Student: What surface does the binder cover? The target is a tetracycline repressor-like C-terminal domain-containing protein from Protofrankia: MQHFGSKEALFQAASAIDFDLAGCLPGPPDELGGRVLSYLLQQLDKQPDAMLATLRSMLTHEQAAEAVRYAFLDDGAVKIAGALDGDEAALRSGLICTLLVGLIVTRHLLKIDEVEQASPERLIALLEPCLLPLLRGDNTPAAVGSG
The starting minibinder is: SSGLVKEAKQILKELKKAFKQLEKEVEDTKKNGGSGLQIQLLFFAFINQFFDTMEEIEALLDEAEANGEEAEEIYEQGEEIEADLENLIMRFQN

In silico complex, binder last:
């Protein structure tokens, strides 16, 4: 006999609380990447322990991985896609979120030296241009192949 | 065995304190203009803690061969925390 409700049901209920990305969506379209990057880095710097604990759990607990997927990919990517014009907006927004998750993982979980030590301002300056082709739907080979 | 039941009760007491702290943190976060993402992740962390803790309590009660009345009282308190958690989550839904 089960004593408690489903862990999955509680995660689903908490997932209905809006990921507050909506505050980043208004504004010049080309600057959306910078606004999202700034928001994310600020949140990690301000309240890192609780957020990072959940992100660490995503690699070893199925329910934590589902919650992170919902927050960043199922909810966040959908909201970003709604702000994008052009073809494949859902895929492009998912790839934007891929970069955001990758930044969090390398900076705060893996703690790769150069990424961890870089200032938020420098990270945004280098990453924001990388996001522009995804925001505009522009997949030029120079953006991918020039490394 | 009575030491294991006492350990289970102590762990449950700590979980109750953690839930009260969660209530304060989510309310303070909303009051101070914090994001839904912060609130969401606070809930996720506590949900993980709740189920991990109740699993540990179940293992302790099983090892202790706790009588049904003792185990039922402890599980009833866990169920109260779970119900309060559900209600708290619903207050923050859109």
């Amino acid at each position: 006999m089960q004593h408690f409700g489903s862990k999955e049901a509680l995660f689903q209920a908490a997932s209905a609380i809006d990921f507050d990305l909506a505050g980043c969506l208004p504004g010049p379209p080309d600057e959306l990447g910078g606004r999202v990057l700034s928001y994310l880095l600020q949140q990690l710097d301000k309240q890192p322990d609780a957020m990072l604990a959940t992100l660490r759990s995503m690699l070893t607990h199925e329910q934590a991985a589902e919650a992170v997927r919902y927050a960043f990919l199922d909810d966040g990517a959908v909201k970003i896609a709604g702000a994008l014009d052009g073809d494949e907006a859902a895929l492009r927004s998912g790839l934007i979120c891929t970069l955001l998750v990758g930044l969090i993982v390398t900076r705060h979980l893996l703690k790769i030296d150069e990424v961890e030590q870089a200032s938020p301002e420098r990270l945004i300056a280098l990453l924001e241009p990388c996001l522009l082709p995804l925001l505009r739907g522009d997949n030029t080979p120079a953006a991918v192949g020039s490394g | 065995s009575s030491g294991l039941v006492k350990e289970a009760k102590q762990i449950l007491k700590e979980l109750k304190k953690a839930f009260k702290q969660l209530e304060k943190e989510v309310e303070d976060t909303k009051k101070n203009g914090g994001s839904g993402l912060q609130i969401q992740l606070l809930f996720f962390a506590f949900i993980n803690q709740f189920f991990d803790t109740m699993e540990e309590i179940e293992a302790l009660l099983d090892e202790a061969e706790a009588n049904g009345e003792e185990a039922e009282e402890i599980y009833e308190q866990g169920e109260e925390i779970e119900a309060d958690l559900e209600n708290l989550i619903m207050r923050f839904q859109n």

Tutor: Its second and third helices cover a largely nonpolar patch of target helices and loops, including Phe4, Leu10, Phe11, Ile17 and Met51. All structures and binding outcomes here are computed, not measured.

Student: In the binder's second helix, Phe44 touches target Phe11, Ala14, Ser15 and Ala67; in its third, Leu85 grazes target Leu10. Would you expect p.Phe44Ile with p.Leu85Tyr to destabilise the complex?

Tutor: Yes, it is likely destabilised, and no reliable pose emerges. Isoleucine may underfill the ring's space, or tyrosine may crowd its neighbours.

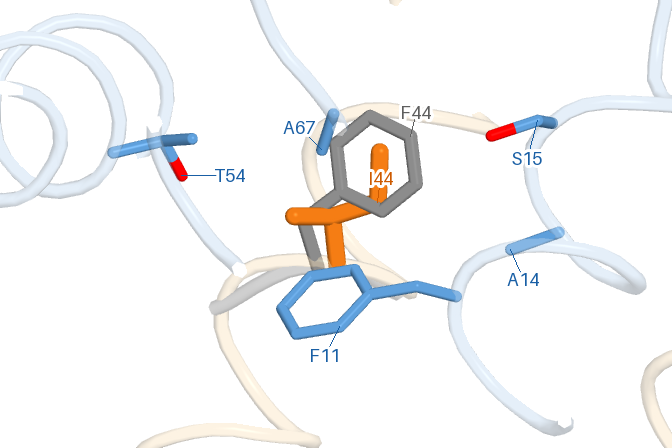
Overlay of p.Phe44Ile near target Phe11, Ala14 and Ala67, with the old side chain gray, the new orange and target residues blue. In every panel, a dashed line is a polar contact in that particular model; the text goes by what most predictions agree on, which may be fewer bonds.

Student: Binder Phe51 lies against target Gly5, Lys7 and Leu10, and binder Ile89 against target Ala13 and Ala14. Is p.Phe51His with p.Ile89Thr expected to increase affinity?

Tutor: No, a large decrease is expected, with the binder's placement uncertain. Both swaps make nonpolar contacts more polar, which probably makes burying them less rewarding.

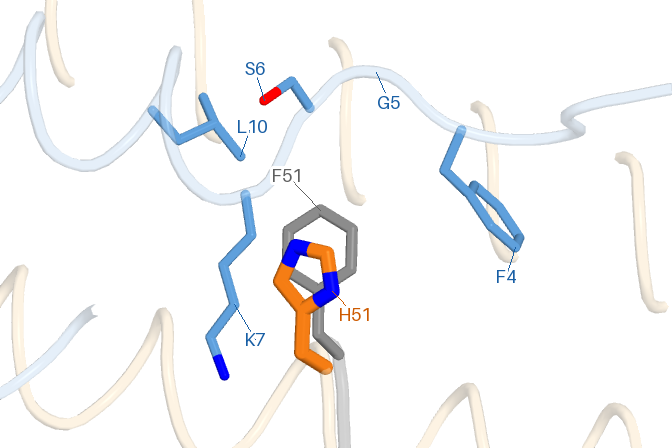
Overlay of p.Phe51His near target Gly5, Lys7 and Leu10.

Student: Binder Met54 and Glu82 touch target Phe4, and Glu82 hydrogen-bonds to the target's Gly5 backbone. In the model, do p.Met54Glu and p.Glu82Leu tighten or loosen the complex?

Tutor: Neither, appreciably. Glu54 brushes target Met1 and His3, Leu82 meets target Leu10, and binder Tyr75 loses target Phe4. New packing may offset the losses. The parent sequence, our best so far, stays.

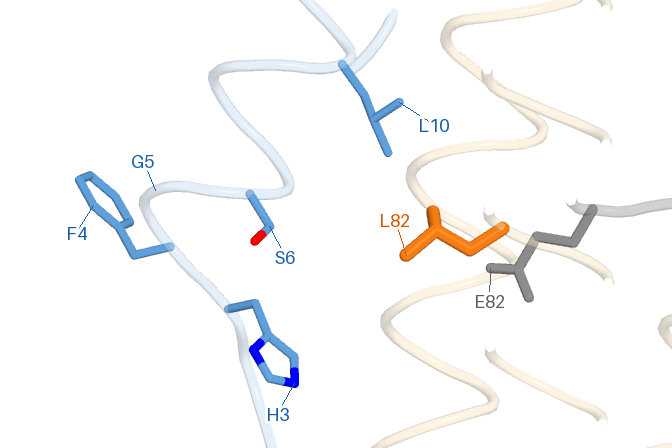
The p.Glu82Leu swap near target Phe4, Gly5 and Leu10.

Student: Binder Phe44 still sits by target Phe11 and Ala67, and binder Glu86 rests on target Leu10. Tell me whether p.Phe44Tyr with p.Glu86Asp affects binding.

Tutor: It seems to: predicted binding improves, and this mutant becomes the parent sequence. Tyr44 keeps target Phe11, Ala14 and Ala67, leaves Ser15, and reaches Tyr70 and Ala71. Asp86 only skims target Leu10, while binder Gln40 gains a hydrogen bond to the target's Ala14 backbone. Tyrosine's extra reach may help, though neither swap is isolated.

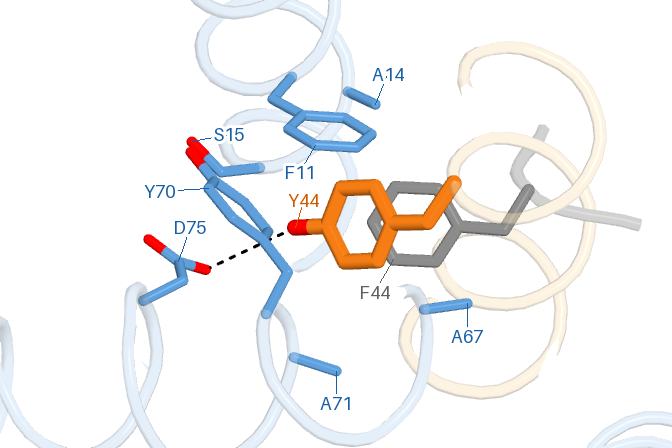
The p.Phe44Tyr swap among target Phe11, Ala14, Ala67, Tyr70 and Ala71.

Student: Binder Gln40 now bonds to the backbone of target Ala14 and Ser15 and touches Ile17. Binder Phe51 covers target Gly5, Ser6, Lys7 and Leu10. Would you keep the p.Gln40Tyr and p.Phe51Val mutant?

Tutor: Drop it; predicted binding suffers badly, with no dependable pose. Tyrosine probably cannot reproduce the amide's hydrogen bonds, and valine offers much less surface than phenylalanine.

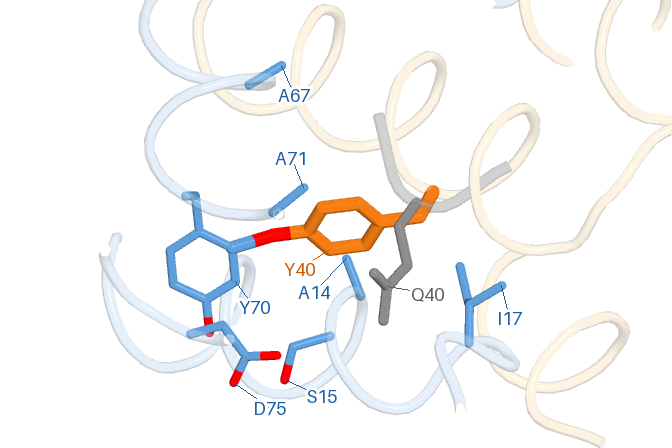
The p.Gln40Tyr swap near target Ala14, Ser15 and Ile17.

Student: Binder Phe43 leans on target Ile17, and binder Glu82 contacts target Phe4 and Gly5. Would p.Phe43Lys with p.Glu82Asp destabilise the complex?

Tutor: Yes, probably severely, and its arrangement is unresolved. Lysine would put a charge against a nonpolar side chain. Aspartate may fall short of the backbone, although an earlier mutant tolerates losing that bond.

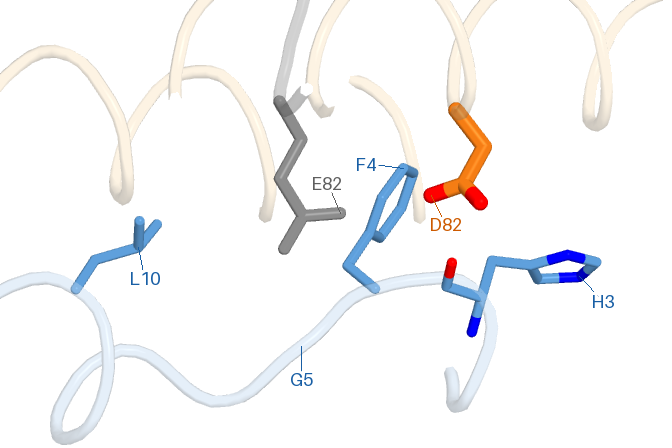
Overlay of p.Glu82Asp near target Phe4 and Gly5.

Student: Binder Ile47 touches target Leu10 and Phe11, one turn from binder Phe51 over target Gly5 to Lys7. Are p.Ile47Leu and p.Phe51Leu expected to raise affinity?

Tutor: No, a steep fall is expected, without a trustworthy pose. Both remain hydrophobic, so shape probably matters. Every Phe51 replacement so far fares badly, though always alongside another swap.

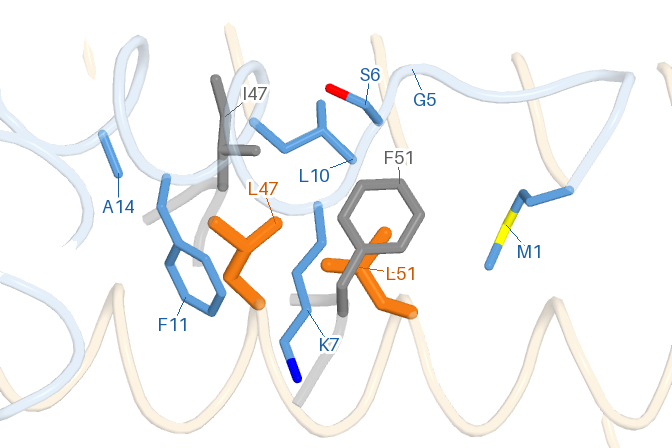
The p.Ile47Leu and p.Phe51Leu swaps near target Lys7, Leu10 and Phe11.

Student: Ser35, in a binder loop, grazes target Tyr39, Gln43 and Met51; binder Asp86 grazes target Leu10. Do p.Ser35Arg and p.Asp86Phe tighten or loosen the modelled complex?

Tutor: They loosen it. Yet Arg35 forms a salt bridge with target Asp20 and touches Tyr39 and Gln43, while Phe86 meets target Leu10 and Ala13, and binder Leu85 settles onto Leu10. Binder Phe51 loses target Gly5 and Ser6, which may outweigh those gains.

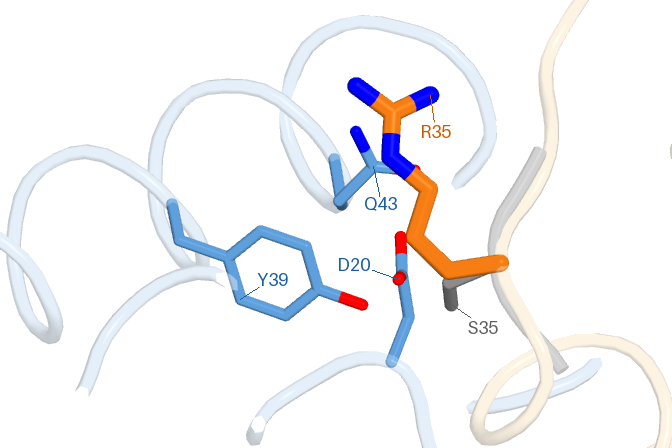
Overlay of p.Ser35Arg near target Asp20, Tyr39 and Gln43.

Student: Binder Tyr44 nestles among target Phe11, Ala14, Ala67, Tyr70 and Ala71; binder Phe92 touches target Ile17. Tell me whether p.Tyr44Trp with p.Phe92His affects binding.

Tutor: It seems to: predicted binding weakens greatly, leaving the pose in doubt. Tryptophan may be too wide here, and polar histidine may suit isoleucine poorly.

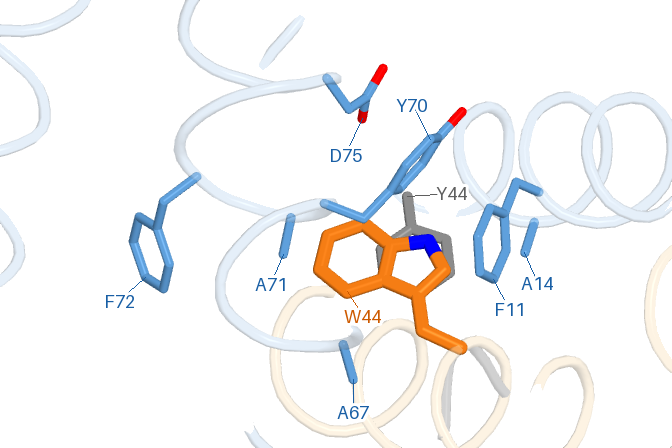
Overlay of p.Tyr44Trp near target Phe11, Ala67 and Tyr70.

Student: Binder Leu41 contacts target Met51 and Ala71, and binder Tyr75 contacts target His3 and Phe4. Keep or drop p.Leu41Asn with p.Tyr75Phe?

Tutor: Drop it; predicted binding is far poorer, with no convincing placement. I suspect the polar asparagine among nonpolar neighbours, but the lost tyrosine hydroxyl could also matter.

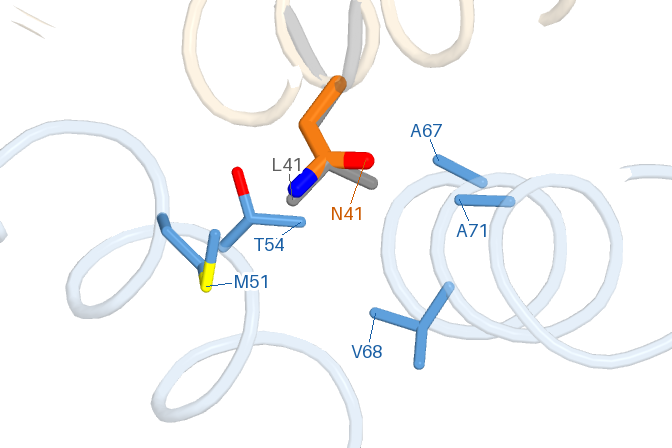
Overlay of p.Leu41Asn near target Met51 and Ala71.

Student: Binder Glu58 hydrogen-bonds to the target's Met1 backbone, and binder Leu85 skims target Leu10. Would you expect p.Glu58Arg with p.Leu85Phe to destabilise the complex?

Tutor: Yes, it is likely much less stable, and no clear pose forms. Reversing the charge may be unfavorable, or the ring may crowd position 85, as suspected for tyrosine.

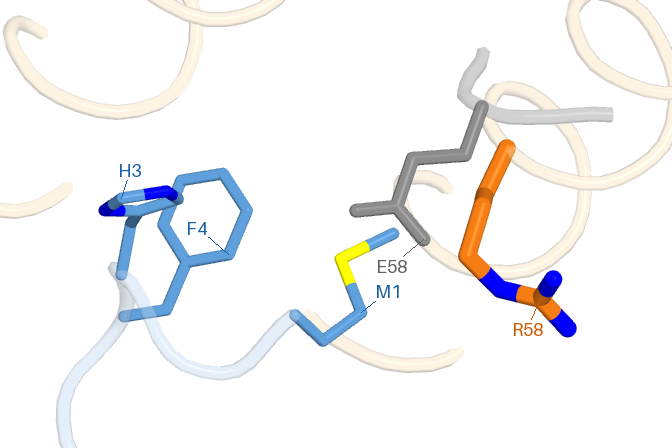
The p.Glu58Arg swap near target Met1, His3 and Phe4.

Student: Binder Phe43 covers target Ile17, and binder Ile89 covers target Ala13 and Ala14. Should p.Phe43Met with p.Ile89Tyr increase affinity?

Tutor: No, a large drop is expected, and the pose is unreliable. Flexible methionine may replace a flat ring poorly, and tyrosine may not fit so close to the target helix.

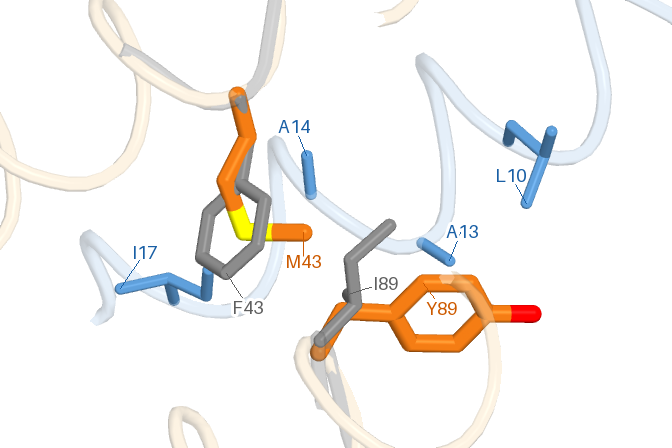
Overlay of p.Phe43Met and p.Ile89Tyr near target Ala13, Ala14 and Ile17.

Student: Binder Phe50 rests on target Phe4, with binder Leu85 just reaching target Leu10. Do p.Phe50Met and p.Leu85Val tighten or loosen the modelled complex?

Tutor: Neither; it is about unchanged, so the parent sequence stays. Met50 brushes target Leu10, Val85 makes no lasting contact, and binder Met54 picks up target Met1. Both original contacts look dispensable.

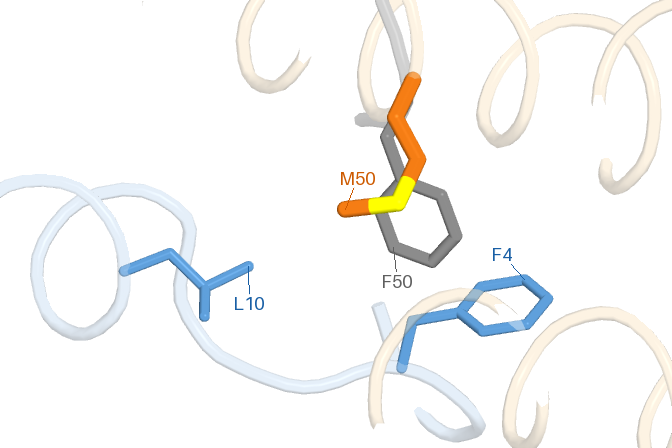
The p.Phe50Met swap near target Phe4 and Leu10.

Student: Binder Ile47 sits on target Leu10 and Phe11, and binder Glu82 on target Phe4 and Gly5. Tell me whether p.Ile47Val with p.Glu82Leu affects binding.

Tutor: Apparently so: predicted binding weakens. Val47 keeps both partners, and Leu82 touches target Phe4 and Leu10 but lacks the hydrogen bond. Binder Gln40 loses target Ile17, and binder Phe51 loses target Gly5. Since Leu82 also appears in a neutral mutant, the smaller valine is suspect, though the backgrounds differ.

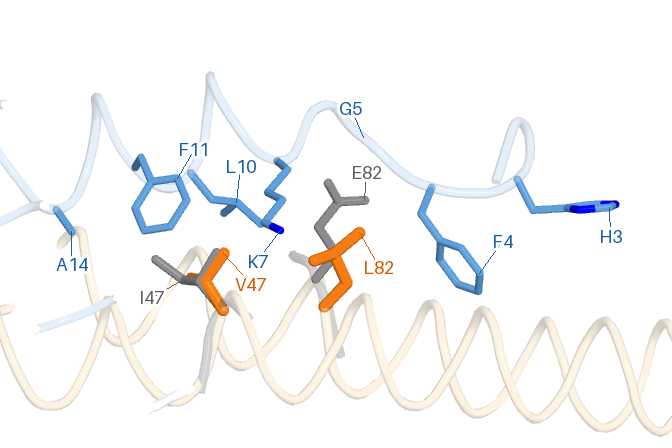
The p.Ile47Val and p.Glu82Leu swaps near target Phe4, Leu10 and Phe11.

Student: Binder Leu41 touches target Met51 and Ala71, and binder Glu58 bonds to the target's Met1 backbone. Would you keep p.Leu41Phe with p.Glu58Met?

Tutor: Keep it; predicted binding improves greatly, making this the parent sequence. Phe41 retains both partners and adds target Ala50, Thr54 and Ala67, while Met58 trades the hydrogen bond for packing against target Phe4. Nearby, binder Gly36 and Leu37 engage target Gln43, though some contacts go, including binder Gln40's bond to target Ala14. Both swaps plausibly bury more nonpolar surface, and their shares cannot be separated.

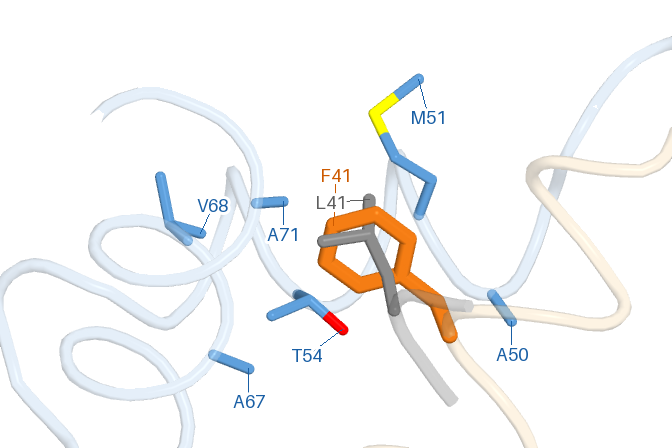
The p.Leu41Phe swap among target Ala50, Met51, Thr54, Ala67 and Ala71.

Student: Which design is best overall?

Tutor: That last mutant, carrying p.Leu41Phe, p.Phe44Tyr, p.Glu58Met and p.Glu86Asp. It has a confidently modelled interface and is predicted to bind far better than the start: SSGLVKEAKQILKELKKAFKQLEKEVEDTKKNGGSGLQIQFLFYAFINQFFDTMEEIMALLDEAEANGEEAEEIYEQGEEIEADLDNLIMRFQN

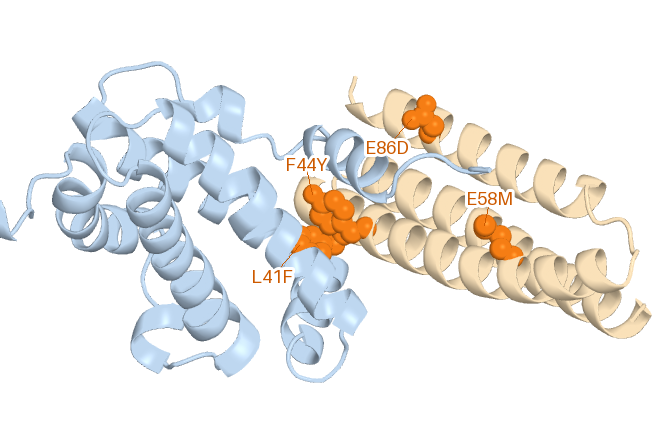
The final complex, with the target pale blue, the binder pale orange and the changed side chains as orange spheres.

Student: So what does this target want from a binder?

Tutor: The predictions favor a well-fitted nonpolar face on the second helix, bearing in mind that every swap comes paired. That means binder Phe41 by target Met51 and Ala67, Tyr44 between target Phe11 and Tyr70, Ile47 and Phe51 over target Leu10, and Met58 by target Phe4. They also favor keeping binder Phe43 and Phe92 on target Ile17, Ile89 on target Ala13 and Ala14, and Gln40's amide bonded to the target backbone. Binder positions 50 and 54 look more forgiving.

They disfavor polar or charged replacements at binder 41, 43, 51, 89 and 92, loss of the ring at 43, 44 or 51, and excess bulk, such as tryptophan at 44 or aromatics at 85 and 89. Added contacts, even a salt bridge, need not improve predicted binding when existing packing slips.